The target is the DesA/ISL3 alpha bundle tail domain-containing protein from Paraburkholderia hospita.

Target sequence: MDEPQRRQLPQIFANSQKLRTYIELRNELAAMWERSNASREQLLVQLQDWCHRAEQSGIKALQEFAMRLRRYA

Starting nanobody, numbered sequentially along the chain: DVQLVESGGGLVQPGGSLRLSCAYSGSTSSIILMDWYRQAPGKERELVAGILVKRIFAADSTNYADSVKGRFTISRDSAKNTVYLQMNSLKPEDTAVYYCNAYALSSTDTGNYWGQGTQVTVSS

Structure prediction before any mutation:
């Protein structure tokens, strides 16, 4: 698979509950990256927790992303 | 949207070195990680190296496949919007098309972007 692949929110979600879960988890991760004074240990714990919740979300895009992020934990 | 352009591939003898570049442009502030993957003919695409691309502090933000640890180094020059893969001590089994990948995450969009790839051939 060598074509650019962009995952877009609208094609995945027909259920407002899954859409809300996606938005909440996405926003939590973005906030984690903006935290300037988090120690490496604090960031790793937060990232591990986020990855667990993404894996349990039932949302494939978040599950795949969590798997990639775990390589850095 | 994010655009990725790889360069630096070529033919090299075993034991030689190459440096791959991946120039990224477009909506780059939403990129949070960039990876190099490779795919040899008849094989599955595999992760080679990755780097977290953050705008604030992060230590030890790189990751490597076991088969390349100690030989390959990923790095980033944020001023040039470029990620590099320095490949040393190249072996024939490193022969593959190398792809740059970027994951972007923002409040309105999630994107997974790929370059077109650059061929690396290691043979005597």
């Amino acid at each position: 698979m060598d074509e650019p692949q962009r995952r877009q929110l609208p094609q995945i979600f027909a259920n407002s509950q899954k859409l809300r879960t996606y938005i909440e988890l996405r926003n939590e991760l973005a906030a984690m990256w903006e935290r300037s004074n988090a120690s490496r240990e604090q960031l790793l714990v937060q990232l591990q927790d986020w990855c667990h919740r993404a894996e349990q979300s039932g949302i494939k895009a978040l599950q795949e992303f969590a798997m990639r992020l775990r390589r850095y934990a | 949207d994010v655009q990725l352009v790889e360069s630096g591939g070529g033919l090299v003898q075993p034991g030689g070195s190459l440096r791959l570049s991946c120039a990224y442009s477009g909506s780059t502030s939403s990129i949070i990680l960039m990876d190099w993957y490779r795919q040899a003919p008849g094989k599955e695409r595999e992760l080679v190296a990755g780097i977290l691309v953050k705008r604030i502090f992060a230590a030890d933000s790189t990751n490597y496949a076991d088969s390349v640890k100690g030989r390959f180094t990923i790095s980033r020059d944020s001023a040039k919007n470029t990620v590099y893969l320095q490949m040393n001590s190249l072996k024939p089994e490193d022969t593959a098309v190398y792809y740059c990948n970027a994951y972007a995450l923002s409040s309105t969009d999630t994107g997974n972007y790929w370059g077109q790839g650059t061929q690396v051939t290691v043979s005597s």

Every structure and effect described here is a computed prediction, and none rests on a binding measurement.

Step 1 introduces L33V in the nanobody's CDR1 with Y103N and Y113L in CDR3, and is predicted to be neutral. Neither the starting design nor this variant settles into a reliable binding mode, so there are no contacts to compare. The starting design remains the current lead.

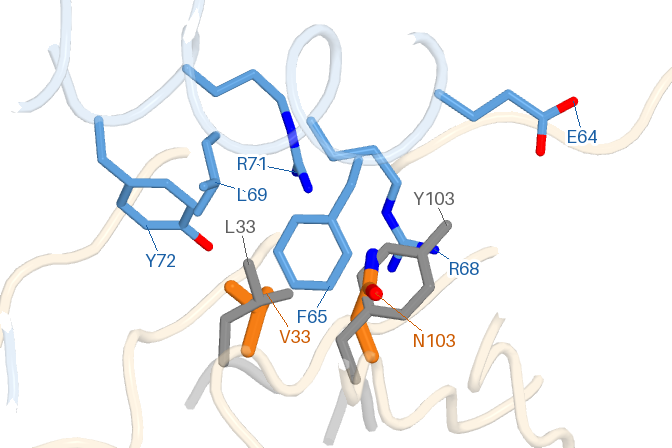
Y103N and L33V with target F65, R68, L69 and Y72; in close-ups, old side chains are gray, new ones orange and target residues blue. These views use one predicted model apiece and draw its polar contacts as dashes; only those that persist from model to model count as bonds in the text.

Step 2 combines G50Y and I51V in CDR2 with S107L in CDR3. Predicted affinity falls, and the variant is dropped. Its placement on the target is again uncertain, so contacts cannot explain the decline.

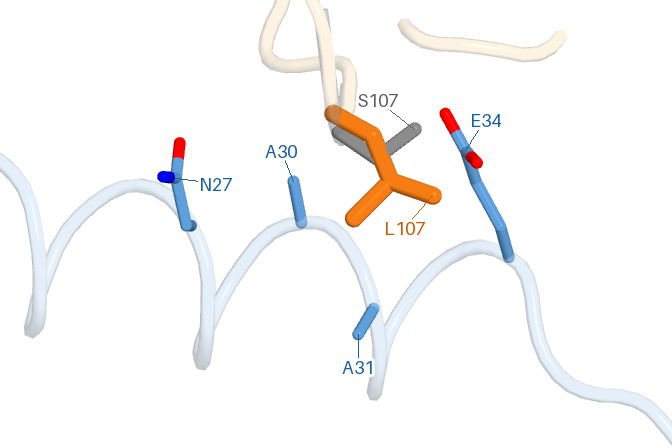
S107L with target N27, A30, A31 and E34, the old binder overlaid on the new pose.

In step 3, I56Y in CDR2 joins D109G and T110S in CDR3, leaving predicted affinity about the same. Adding an aromatic ring to one loop and trimming side chains from another yields no dependable complex, and none of the three is kept.

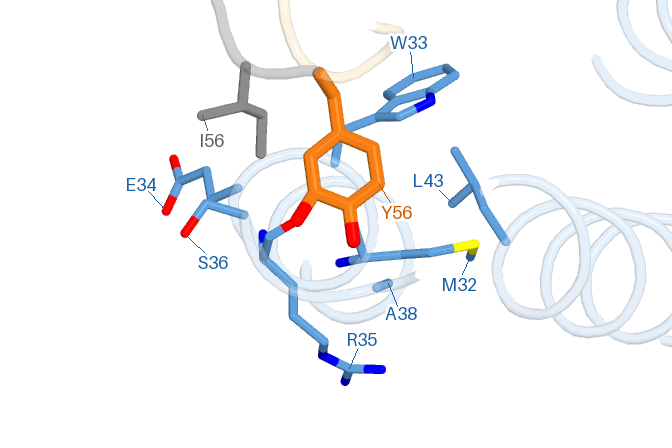
I56Y with target W33, R35, S36 and L43.

Step 4 tests T110E alone, which is predicted to be neutral. The added negative charge in CDR3 does not give the nanobody a well-defined position, and the current lead is unchanged.

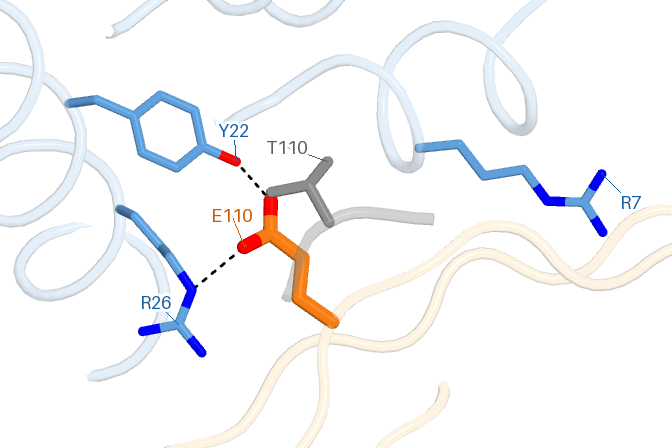
T110E with target R7, Y22 and R26.

Step 5 makes three CDR3 substitutions, Y103N, A104I and N112S. Predicted affinity rises, and this variant becomes the current lead. A defined interface now appears. Binder N103 lies against target R68 and hydrogen-bonds to it, as suits an amide beside a side chain rich in hydrogen-bond donors. Binder I104 grazes target F65, while binder S112 sits lightly against target Q5 and R68. Y103N was also part of the neutral step 1, so it may depend on its companions, and the gain belongs to the set.

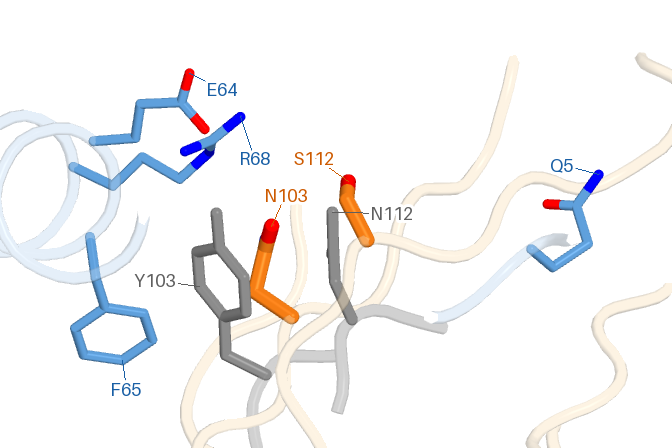
Y103N and N112S with target Q5, E64, F65 and R68.

Step 6 brings L33W and D35E into CDR1 and S106A into CDR3. The combination is predicted to be beneficial, and all three are carried forward. Leucine at binder position 33 rested on target R68 and L69, whereas the broad tryptophan ring also covers F65 and Y72 on that helix. Binder E35, one carbon longer than aspartate, keeps the salt bridge to target R71, adds one to R68, and both hydrogen-bonds to and leans on Y72. Binder A106 retains the backbone hydrogen bond to target Y22, which needs no serine hydroxyl.

The longer reach of the CDR1 side chains plausibly outweighs the loss of binder I51's backbone hydrogen bond to target Y72 and of binder T110's contact with target A61.

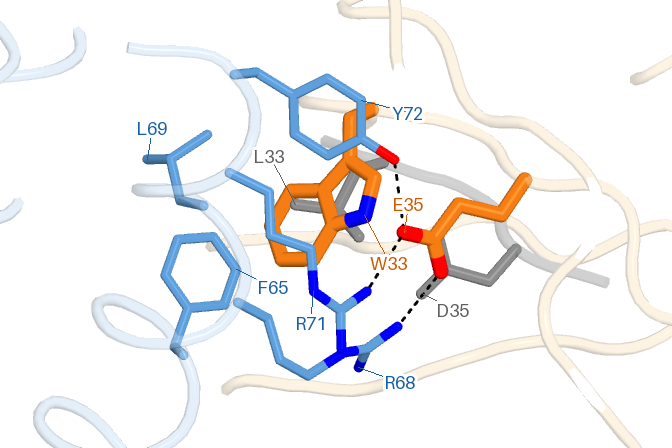
L33W and D35E with target F65, R68, L69, R71 and Y72.

Step 7 pairs the reversion W33L with S107R in CDR3. Predicted affinity falls, so the current lead stands. Of the target patch formed by F65, R68, L69 and Y72, leucine holds only Y72. Binder E35 also loses its salt bridge to target R68 and its packing against Y72, although binder N103 gains contact with R68. Arginine at binder position 107 skims target Y22 and R26 much as serine did, making the missing ring the likelier cause.

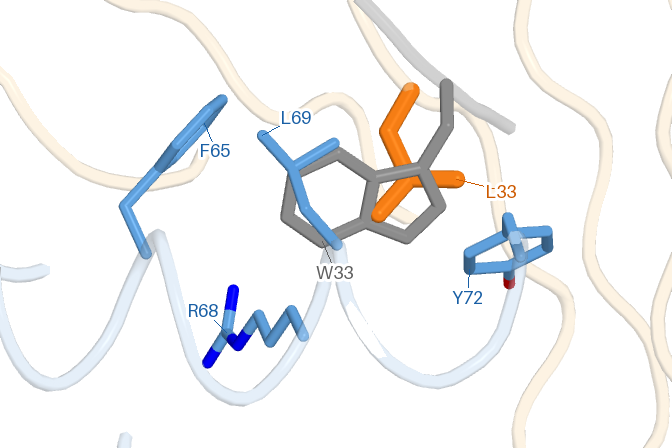
W33L with target F65, R68, L69 and Y72.

In step 8, L52Y in CDR2 comes with T108L and Y113V in CDR3, and the set is predicted to be deleterious. Binder Y52 reaches target L69 and hydrogen-bonds to the backbone of Y72, but gives up leucine's contact with the target's W33. Binder L108 settles on target F13, binder V113 brushes target R6 instead of Q5, and binder T110 gains contacts with target R7 and A61. Losing the target tryptophan may cost more than these additions return, though the contacts do not settle the matter. The variant is discarded.

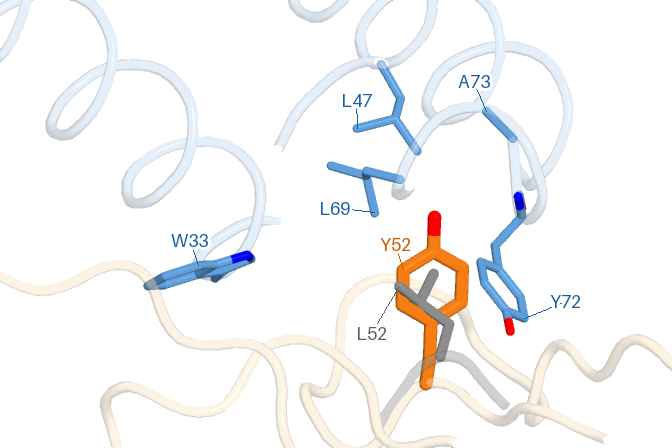
L52Y with target W33, L47, L69 and Y72.

Step 9 tries W33F, I51D and G111F, with little change in predicted affinity. Phenylalanine at binder position 33 covers the same target residues as tryptophan, suggesting that a smaller aromatic ring can serve. Binder D51, like isoleucine before it, only grazes target Y72. In CDR3, binder F111 meets target Q8 where glycine had no lasting contact, without a net benefit. The current lead is retained.

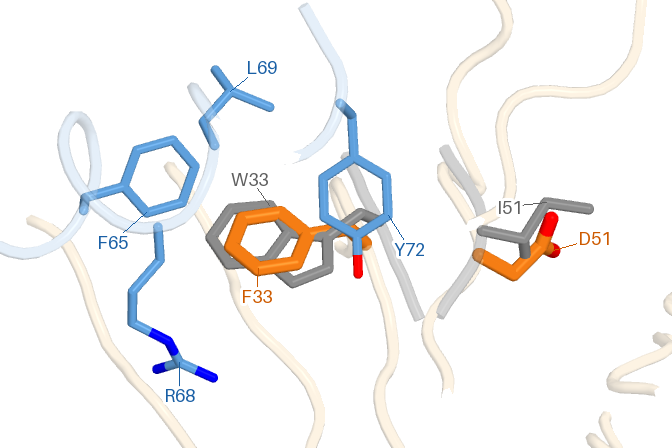
W33F and I51D with target F65, R68, L69 and Y72.

Step 10 substitutes F57W in CDR2 and N103D in CDR3. Predicted affinity falls, and neither is kept. Binder W57 maintains contact with target R40 and L44 and adds A73, while binder D103 turns the hydrogen bond to target R68 into a salt bridge. Both look attractive, yet binder E35 no longer packs against target Y72. One possibility is that a second carboxylate competes with binder E35 for the same arginine, but the larger ring could equally be responsible.

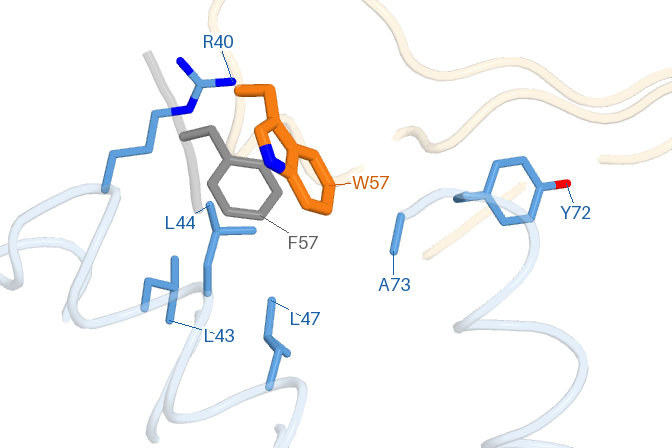
F57W with target R40, L43, L44 and A73.

With I32P in CDR1 and I51P in CDR2, step 11 is predicted to be strongly deleterious and is rejected. The variant has no reliable binding mode. In the current lead, binder I32 sits against target W33 and F65, while binder I51 is marginal to the interface. Proline restricts the backbone and removes its amide hydrogen, so either substitution could distort the binding surface.

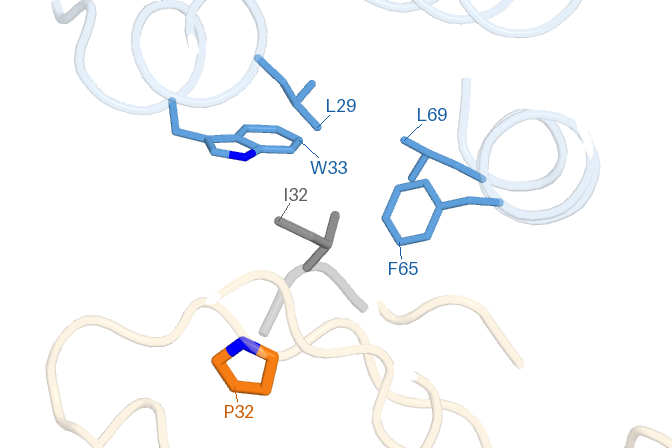
I32P with target L29, W33, F65 and L69, the variant overlaid on the earlier pose.

Step 12 combines G50W, A106S and S112V. Predicted affinity falls sharply, the complex becomes uncertain, and the current lead stays. Binder G50 lies just within reach of target Y72 and may leave no room for tryptophan. Valine cannot reproduce the side-chain hydrogen bonding available to binder S112, which bonds to target R68 in the current lead. Serine at binder position 106 was compatible with the interface in step 5, so it is the least likely cause.

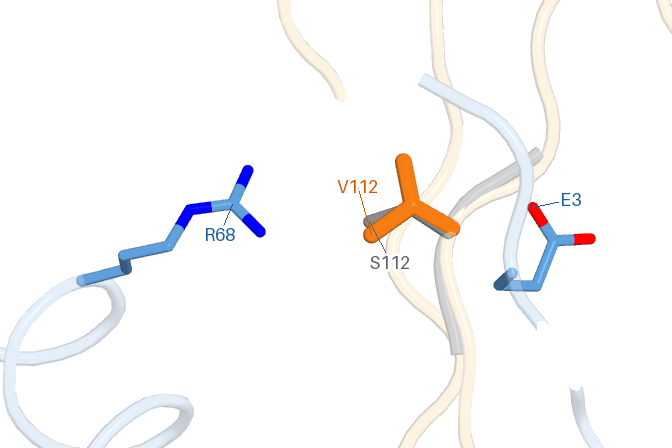
S112V with target E3 and R68, the variant overlaid on the earlier pose.

Step 13 makes W33Y, F57N and T110Y, which together are predicted to be deleterious. Binder Y33 keeps target F65, L69 and Y72 but misses R68, and binder N101 loses its hydrogen bond to that arginine. The small, polar N57 of the binder abandons phenylalanine's contacts with target R40 and L44. Binder Y110 trades target Y22 for R7 and A61, with a backbone hydrogen bond to R7. New contacts from binder I32 to target L29 and from binder L105 to target L62 apparently fail to compensate, and the variant is set aside.

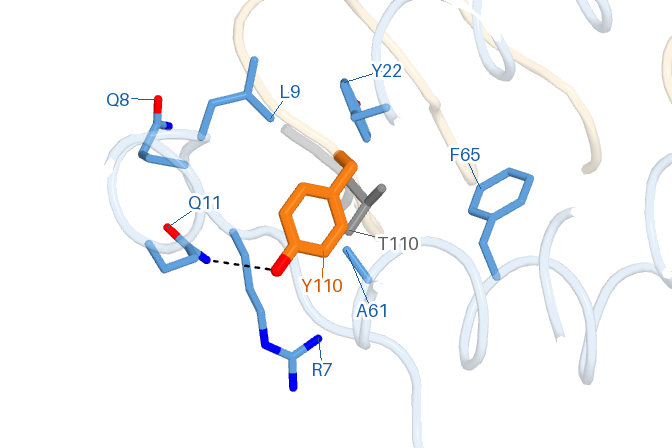
T110Y with target R7, Y22, A61 and F65.

Step 14 introduces I56L and S112H, and predicted affinity holds steady. Binder L56 lies against target W33 and L43 just as isoleucine did, and binder H112 preserves the hydrogen bond to target R68. Each replacement seems to do the old residue's job, although binder N101 loses its own bond to R68. Neither is adopted.

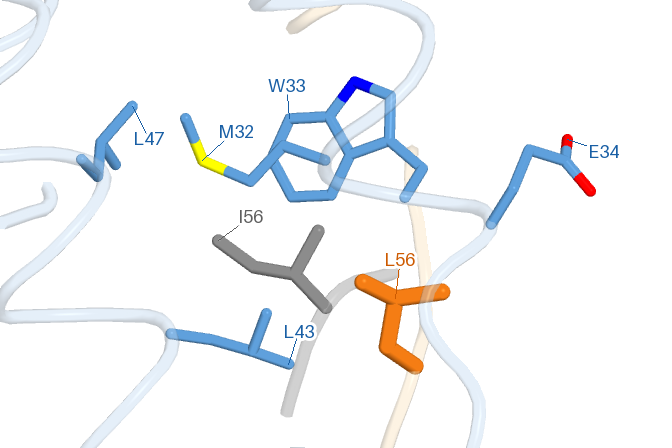
I56L with target M32, W33, L43 and L47.

Step 15 applies S107R by itself. Predicted affinity rises, giving a new current lead. The longer side chain adds a glancing contact with target I23 to those with Y22 and R26, too small a difference to explain the gain convincingly. The result also clarifies step 7: since S107R helps on the same background, the decline there points to W33L.

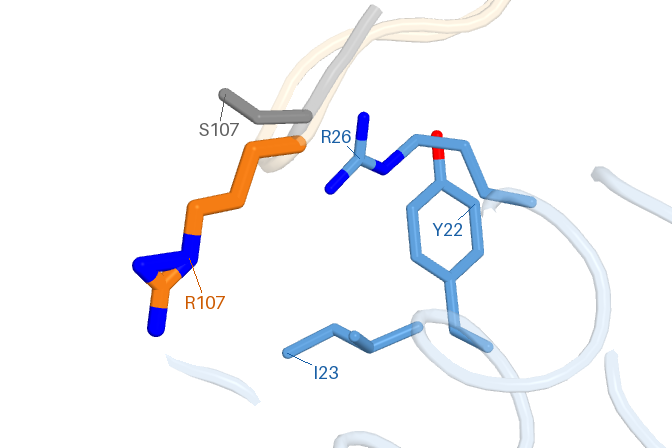
S107R with target Y22, I23 and R26.

In step 16, I32V, G50K and Y113R are predicted to be strongly deleterious together, and none is kept. No dependable complex remains. Valine shortens a binder side chain that rested on target W33 and F65, and lysine puts bulk and charge where binder G50 approached target Y72. Binder Y113 had no persistent contact to lose, though added positive charge may sit poorly near the target's arginines. Every variant replacing G50 has fared worse, which suggests a tight space, but it has never been changed alone.

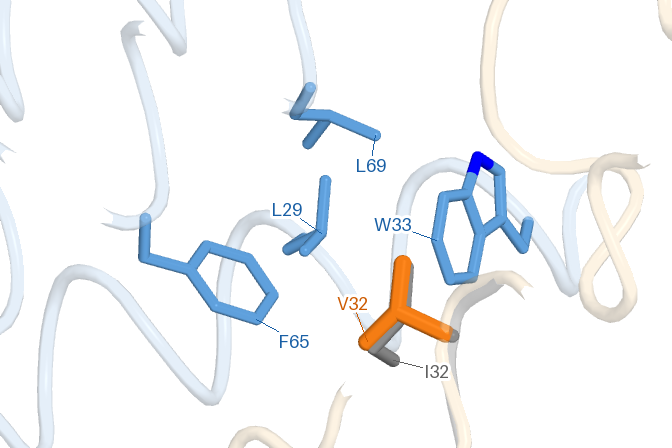
I32V with target L29, W33, F65 and L69, the variant overlaid on the earlier pose.

Step 17 makes the neighboring CDR2 substitutions R55K and I56Y. Predicted affinity rises substantially, and both enter the current lead. Binder K55 has no stable contact, where arginine grazed target W33. Binder Y56 leaves target W33 and L43 to lie against S36 in a target loop.

Around them, binder V53 gains a backbone hydrogen bond to target W33, binder L52 reaches target L47, and binder I32 reaches target L69. Binder Y37 and S112 lose hydrogen bonds to target R71 and R68 respectively, and binder T110 stops packing on target Y22. The gain therefore seems to come from a reseating of CDR2 and its surroundings. I56Y was part of the neutral step 3, before an interface had formed, so its value may depend on context or on R55K.

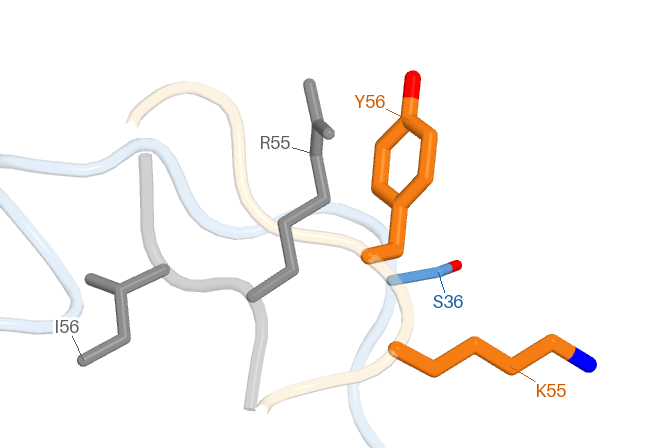
I56Y and R55K with target S36, the old binder overlaid on the new pose.

This design is the best overall, with a confidently modelled interface and a predicted affinity far above that of the start. It carries L33W, D35E, R55K, I56Y, Y103N, A104I, S106A, S107R and N112S.

Final sequence: DVQLVESGGGLVQPGGSLRLSCAYSGSTSSIIWMEWYRQAPGKERELVAGILVKKYFAADSTNYADSVKGRFTISRDSAKNTVYLQMNSLKPEDTAVYYCNANILARTDTGSYWGQGTQVTVSS

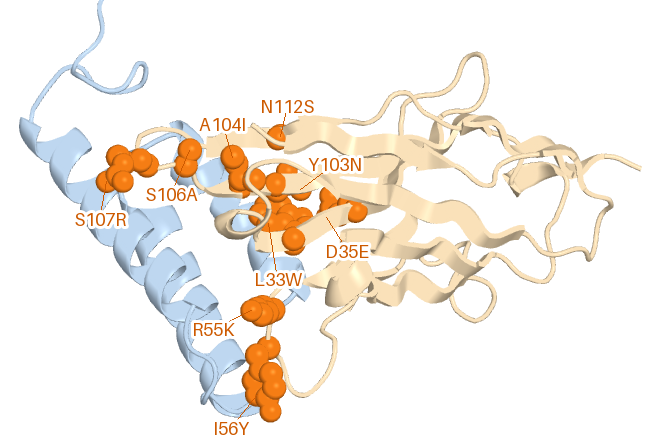
The whole final complex, with the target pale blue, the binder pale orange and side chains that differ from the start as orange spheres.

The predictions favor a binder that covers the target's F65, R68, L69 and Y72 with an aromatic ring at position 33, either tryptophan or, apparently, phenylalanine. Glutamate at binder position 35 pairs with target R68 and engages Y72, while neutral hydrogen-bonding groups from binder N101, N103 and framework Y37 also meet R68. Framework S61 and N63 add support at target Y72.

The target's hydrophobic surface around L29, W33, L47, W50 and F65 suits the aliphatic side chains of binder I32, L52 and L105. In CDR2, binder V53 and K54 engage target W33, while the rings of binder Y56 and F57 lie against target S36 and against R40 and L43, respectively. In CDR3, binder A106, D109 and T110 hold target Y22 through backbone hydrogen bonds, and arginine is preferred to serine at 107.

The predictions argue against returning binder position 33 to leucine. Less certainly, because these substitutions came in groups, they disfavor replacing binder I32, G50 or F57, putting proline at 51 or tyrosine at 52, and adding a second acid beside target R68. Extra contacts count for little in these models when they come at the expense of those already carrying the interface.